The target is the chemotaxis protein CheW from Spirochaetota.

Target sequence: MSDNQGATSRYLSFVLGESVYAIPVGKVEVVLEMQAITRVPNAKPIVCGVINHRGSVVPVIDLAVSFSGSGQQNLAVAALIVLQLECDGELASFAMLADGVREVIDLDASVIEAIPDLGTRPSAGQAGNEKFVQAIAHVSDGFVIIVDMDAVYREAAA

Starting binder sequence: MSRSEKRRRARRALREARRALRREGYSPEEIRRLLFRAYLHARRNPDDPSYEAPPDVPGLVISMELVGGAIVPALRITRNGEVLFERQVFQ

A model of the two together, with the target as the first chain:
């Protein structure tokens, strides 16, 4: 038995396109079935529209746009993951598209690696819109992409 | 060669690859997106890591070899068969 010194954290895993992503489960408010998304003129490319959730307008984020350049695929299997983040001292809600929600997984530091620097680093005063990936985690059937939720929110709100 | 030296040399090679792509006219945003797609492809397909860019970036092929999931010791970029950049830092 080996001793692990890393922290263990819980993540919700979900599928979008060819990849499996993970987000901290504590940030998840609710998982909704797919519903009609209202388009918003002049929204950032990652924002595919808005939904009405409990009387509030919540932006919907499609991470596949950032990685593949194509939008969502077959809506028959899609879900919306509603999240809450504290950004700039305020709580913000947004939803992420998923082809399917998998399970809650426990990941410790020993299976988490940073990605190589594959893009231009944001210079001072420049928006860093390529940094939606916090890390890669090894799992039994491959890997999951740990999402940088703050970066996603900043891109969607800018 | 130490693990930290391997990482340092691989990072330098990646910077040089990005510069080569900038010289070919790709935007920084395109370069990050293309290299990330190539990286994910290499993670999924270690025996065949050649990533073909989609038709809106015609003819570009990026192959990455990976060590430990985060180190890219070998990288090759071609466009329509012409080598735009190639580096092997270690095996």
């Amino acid at each position: 038995m080996s001793d692990n010194q890393g922290a263990t954290s819980r993540y919700l895993s979900f599928v979008l396109g060819e990849s499996v992503y993970a987000i901290p489960v504590g940030k998840v408010e609710v998982v909704l079935e797919m519903q009609a998304i209202t388009r918003v003129p002049n929204a950032k490319p990652i924002v595919c529209g808005v939904i009405n959730h409990r009387g509030s307008v919540v932006p919907v984020i499609d991470l596949a746009v950032s990685f593949s350049g194509s939008g969502q695929q077959n809506l028959a299997v899609a879900a919306l993951i509603v999240l809450q983040l504290e950004c700039d001292g305020e709580l913000a809600s947004f939803a992420m598209l998923a082809d399917g929600v998998r399970e809650v997984i426990d990941l410790d530091a020993s299976v988490i690696e940073a990605i190589p620097d594959l893009g231009t680093r944001p210079s001072a005063g420049q928006a860093g819109n390529e940094k939606f990936v916090q890390a890669i985690a090894h799992v039994s059937d491959g890997f999951v992409i740990i999402v940088d939720m703050d970066a996603v929110y900043r891109e969607a709100a800018a | 060669m130490s693990r930290s030296e391997k990482r340092r040399r691989a990072r330098r090679a990646l910077r040089e690859a990005r510069r080569a792509l900038r010289r070919e006219g790709y935007s920084p945003e395109e370069i990050r997106r293309l290299l990330f797609r190539a990286y994910l492809h290499a993670r999924r397909n270690p025996d065949d890591p050649s990533y073909e860019a989609p038709p809106d970036v015609p003819g570009l092929v990026i192959s990455m070899e990976l060590v430990g999931g985060a180190i890219v010791p070998a990288l090759r970029i071609t466009r329509n068969g012409e080598v735009l950049f190639e580096r092997q830092v270690f095996q």

All structures and binding outcomes here are computed predictions, with no measurements behind them.

Upon R37->Y/V72->M, the complex is predicted to form less readily, so the starting binder remains the reference, the design to beat. Binder R37, on helix 2, hydrogen bonds to the backbone of target F67 and S68, while loop residue V72 rests on target P116. The variant cannot be placed reliably, so losing arginine's long, flexible donor is only a possible cause.

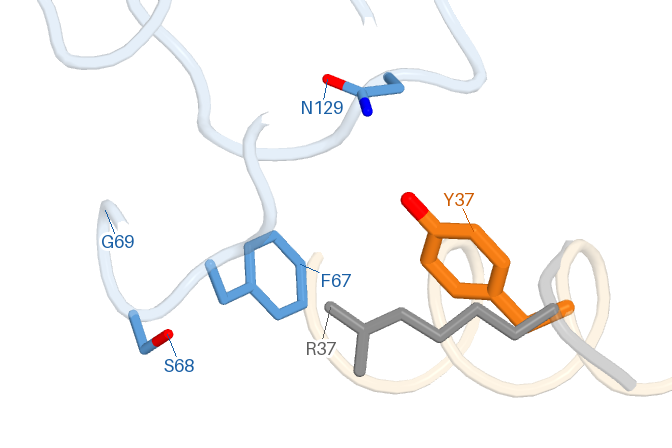
R37->Y near target F67 and S68, with the old side chain gray, the new one orange and target residues blue. Here and below, any dashes link polar atoms that lie close in one sampled model; the text counts only contacts that most of the models share.

The R37->T/R44->L variant's affinity is estimated to be lower than the reference's. Both helix 2 arginines give way to shorter, uncharged residues, and no dependable binding geometry emerges. Threonine probably cannot reach the target backbone, and leucine may not reproduce R44's fit against target F143.

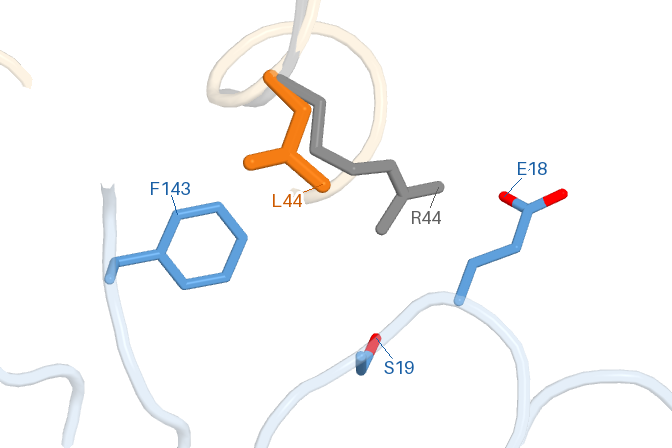
R44->L overlaid on the earlier pose, near target E18, S19 and F143.

The Y39->M/G68->A change is predicted to hurt binding. On binder helix 2, Y39 lies against target I115, P116 and L118, whereas loop residue G68 only grazes target E113. The variant's placement is uncertain, but a flexible methionine plausibly covers this nonpolar loop less well than a broad ring.

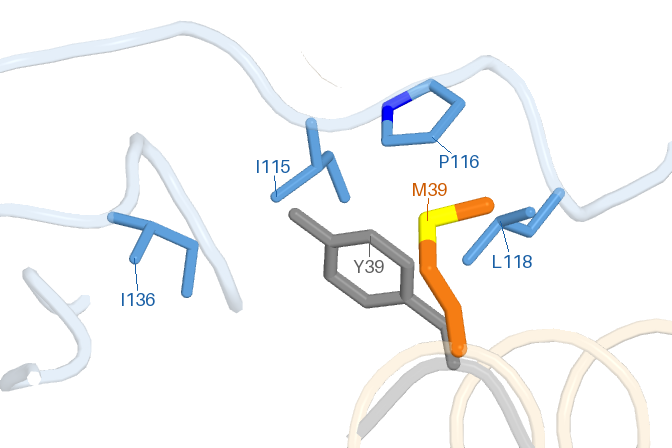
Y39->M overlaid on the earlier pose, near target I115, P116 and L118.

With R22->E/R32->G, the modelled complex forms about as readily, and the reference stays. Binder position 22, on helix 1, has no lasting contact with either side chain. On helix 2, R32 merely brushes target T120 and K131, and glycine still brushes T120, while binder R11 gains contact with target D117. Neither replaced arginine seems to contribute much here.

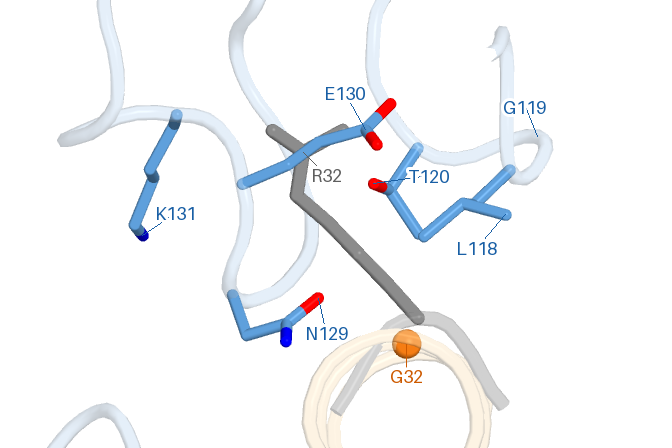
R32->G near target T120 and K131.

For L35->I/R44->F, the estimated affinity falls below the reference's. These helix 2 positions originally meet target L118 and F143, respectively, and the variant has no clear docking arrangement. Isoleucine branches closer to the backbone, and phenylalanine is rigid and uncharged, so either could spoil the fit despite having a nonpolar partner.

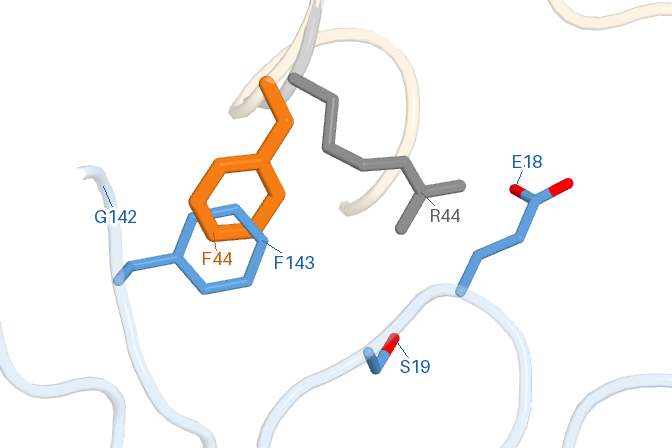
R44->F overlaid on the earlier pose, near target E18, S19 and F143.

The D48->N/G68->E change is predicted to be neutral for binding and is not kept. Neither new loop residue holds on to the target, and G68's faint contact with target E113 disappears. Contacts appear elsewhere, including a hydrogen bond from binder R18 to the backbone of target G119, but bring no evident benefit.

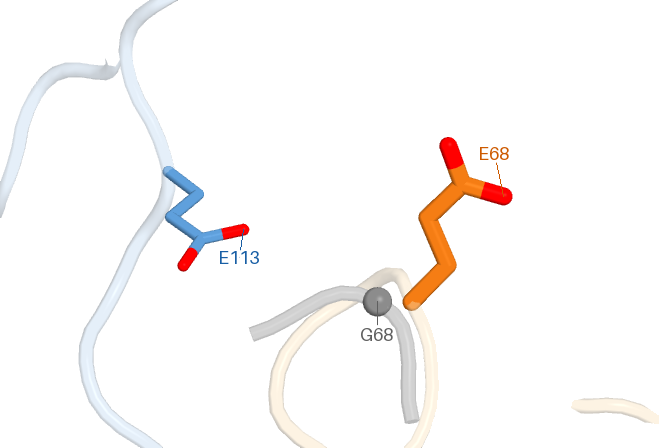
G68->E near target E113.

Upon P28->R/L40->M, the complex is expected to form less readily. Both sit on binder helix 2, where P28 makes no stable contact and L40 nestles against target F143 and I145. Compact leucine may suit these hydrophobic strand residues better than methionine, though the variant's structure is too uncertain to show it.

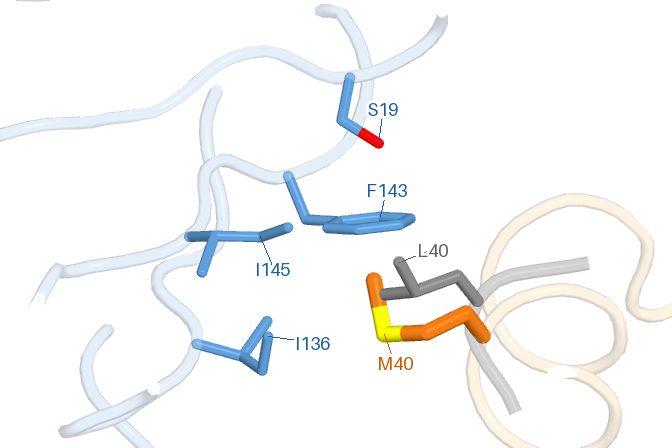
L40->M near target I136, F143 and I145.

The P28->D/G69->H variant's affinity is estimated to be higher, and it becomes the reference. Binder position 28 still has no lasting contact. In the loop, G69 only skimmed target E113 and P116, whereas histidine lies against E113 and hydrogen bonds to it, a natural pairing of donor and carboxylate. That is the likelier source of the gain, although the mutations are not separated. Binder R32 also gains a hydrogen bond to the backbone of target G119.

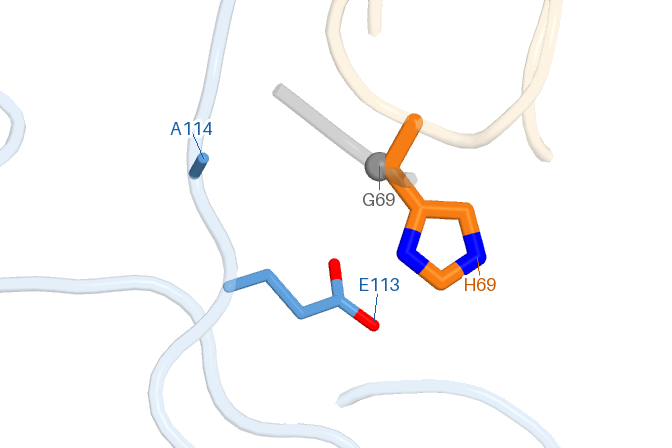
G69->H near target E113 and A114.

The R43->L/A70->G change hurts predicted binding. On binder helix 2, R43 forms a salt bridge with target E113 and leans on F143. Leucine touches target I136 and F143 but cannot pair with a charge. In the binder loop, A70's packing against target A114 and I115 gives way to glancing contacts. The binder also shifts, gaining salt bridges elsewhere but losing L35's contact with target L118, so the cause is hard to assign.

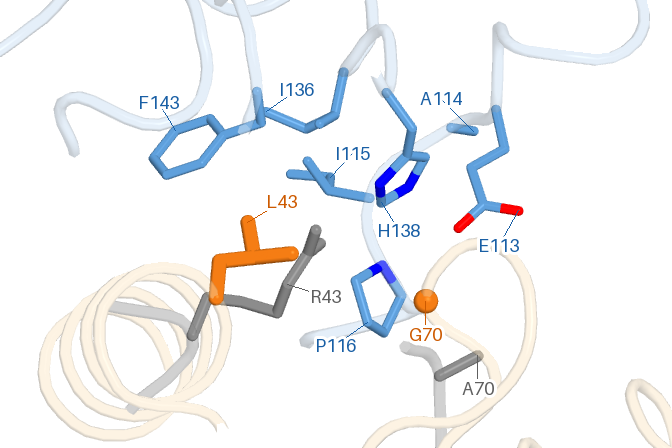
R43->L/A70->G near target E113, A114, I115 and F143.

With H69->F/A70->Y, the modelled complex forms far less readily and has no trustworthy geometry. Phenylalanine cannot make binder H69's hydrogen bond to target E113. Tyrosine may also be too bulky where the small A70 meets target A114 and I115.

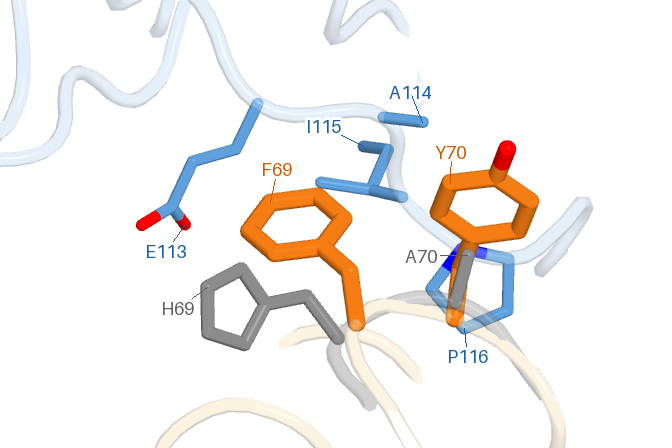
H69->F/A70->Y overlaid on the earlier pose, near target E113, A114 and I115.

The estimated affinity of R32->Y/L35->F exceeds the reference's, and both helix 2 mutations are carried forward. Tyrosine gives up arginine's hydrogen bond to target G119 but spreads along the target loop from L118 to P122 and reaches E130. F35 keeps leucine's partner, target L118, which binder L14 and Y39 now release. Binder E29 gains contact with target Q126. Broad rings seem to give this loop a good surface to lie on, though neither earns the credit alone.

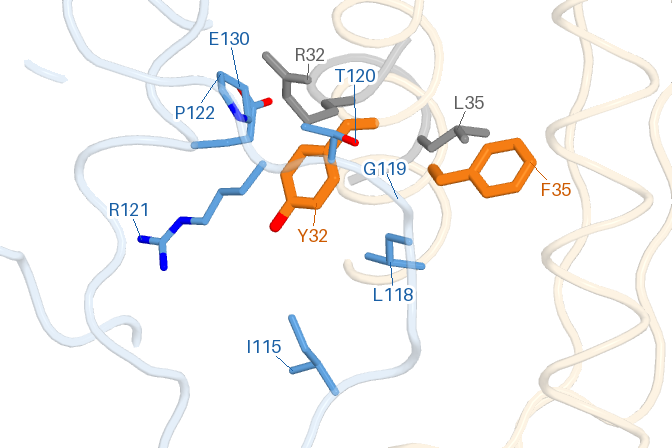
R32->Y/L35->F near target L118 through P122 and E130.

The R7->Y/F36->S change is predicted to hurt binding severely. Binder R7, on helix 1, has no regular partner, but F36, on helix 2, sits among target L118, E130, V133 and I136. Although the variant cannot be positioned with confidence, a small polar serine would probably leave this largely hydrophobic patch unfilled.

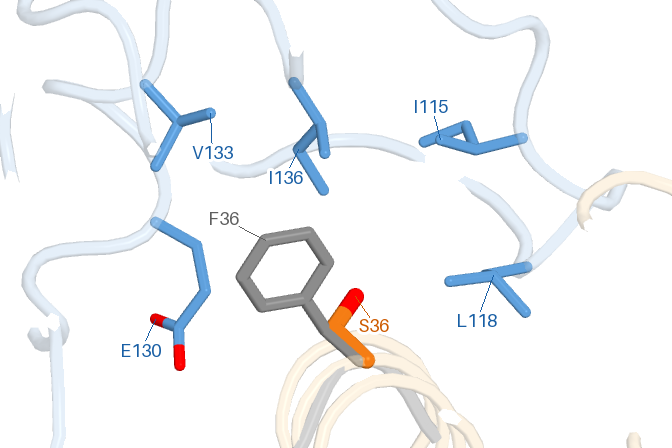
F36->S overlaid on the earlier pose, near target L118, V133 and I136.

Upon E29->A/Y32->E, the complex is predicted to form far less readily, with no reliable arrangement. Alanine cannot keep the hydrogen bond from E29, on helix 2, to target Q126. Glutamate at binder position 32 removes the ring and may repel target E130. Since glycine was tolerated there in an earlier reference, the charge could matter as well as the lost surface.

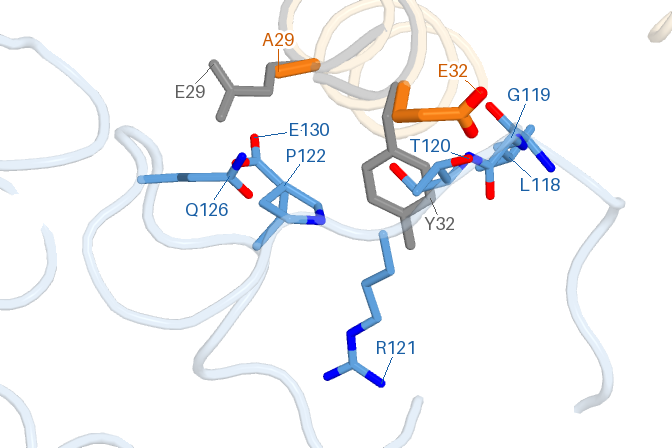
E29->A/Y32->E overlaid on the earlier pose, near target L118 through P122, Q126 and E130.

The Y32->W/R33->N variant's affinity is estimated to be lower than the reference's. Tryptophan retains much of tyrosine's footprint but loses target T120 and P122, and its helix neighbour at 33 switches from target E130 to N129. Binder F36 and R37 gain contact with target F67, while binder R18 loses a salt bridge to target D117. A larger ring need not cover more of the loop, though either mutation could be responsible.

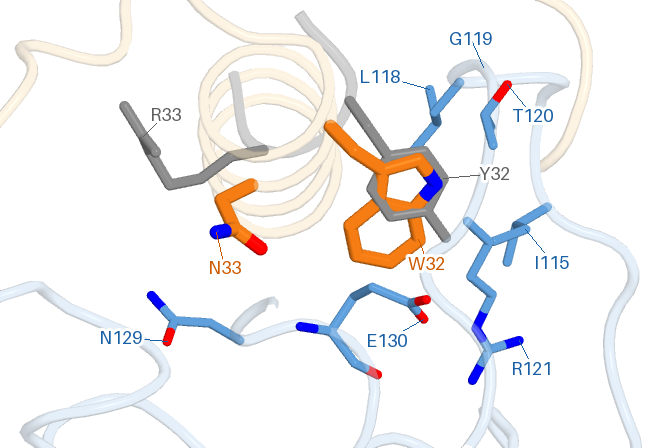
Y32->W/R33->N near target L118, T120, N129 and E130.

The L14->Y/Y39->L change sharply weakens predicted binding and leaves the binder's position unresolved. L14, on helix 1, only brushes target P116 and D117, while Y39 rests on target I115 and P116. Together with the earlier methionine variant, this suggests that position 39 needs its ring, although the new tyrosine at 14 could also crowd the interface.

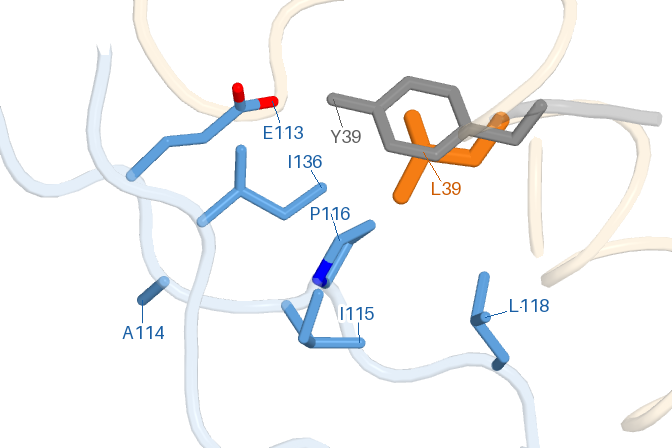
Y39->L near target E113, I115 and P116.

With E65->R/A70->G, the modelled complex forms more readily, and this variant becomes the reference. Position 65, on a binder strand, has no persistent contact before or after. G70 trades alanine's packing for a backbone hydrogen bond to target E113, perhaps because glycine lets the loop bend more freely. Binder Y39 also gains a hydrogen bond to E113, while H69 loses its own. The same glycine fared worse alongside R43->L, which casts suspicion on that leucine.

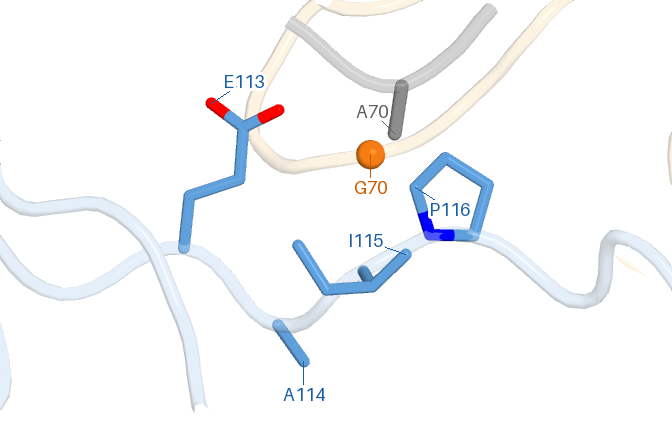
A70->G near target E113, A114 and I115.

For R43->L/P73->K, the estimated affinity is lower, and the reference stands. Binder loop position 73 has no steady partner in either form. Leucine keeps contact with target I136 and F143 but loses H138 and the salt bridge to E113. The hydrogen bonds from binder Y39 and G70 to E113 vanish too, suggesting that R43 holds this glutamate in place for its other partners.

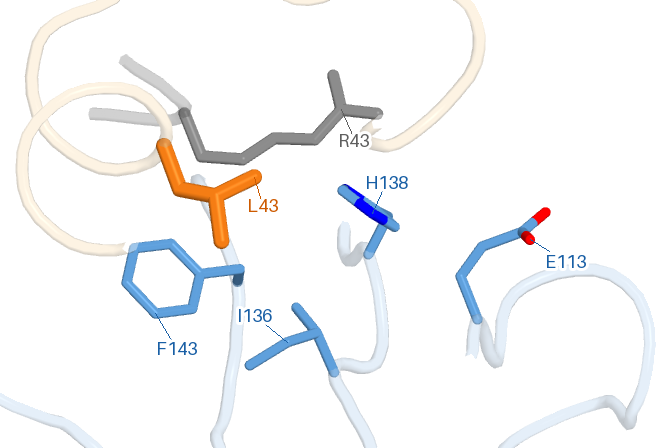
R43->L near target E113, I136, H138 and F143.

The best design across these rounds carries P28->D/R32->Y/L35->F/E65->R/G69->H/A70->G. It is predicted to bind far better than the start, with a confidently modelled interface.

Final binder sequence: MSRSEKRRRARRALREARRALRREGYSDEEIYRLFFRAYLHARRNPDDPSYEAPPDVPGLVISMRLVGHGIVPALRITRNGEVLFERQVFQ

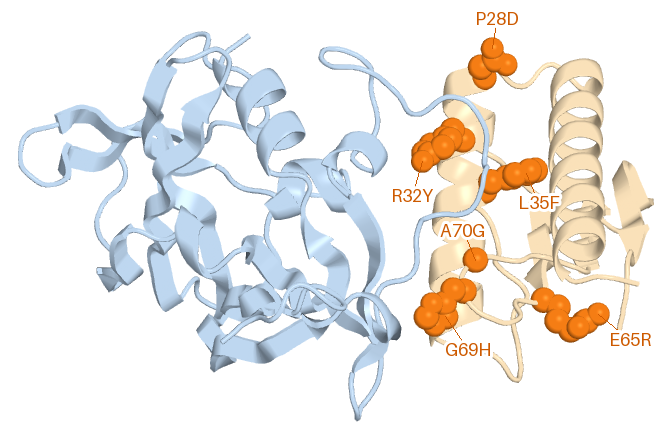
The final complex, with the target pale blue, the binder pale orange and side chains that differ from the start as orange spheres.

The predictions favor a binder whose helix 2 lays aromatic side chains along the target loop from I115 to P122: tyrosine at 32 and 39, and phenylalanine at 35 and 36, with F36 also reaching target V133. Beside these, they favor leucine at 40 and arginine at 44 against target F143. Target E113 is best served by polar partners, namely arginine at binder position 43, the tyrosine at 39, and a loop with histidine at 69 and glycine at 70. Binder R18, E29 and R37 add polar links to target D117, Q126 and E130, respectively.

Because the mutations come in pairs, these preferences are inferences. The predictions argue against removing the rings at binder positions 36 and 39, putting glutamate or tryptophan at 32, swapping the arginines at 37, 43 and 44 for uncharged residues, and filling 69 and 70 with bulky, largely nonpolar rings.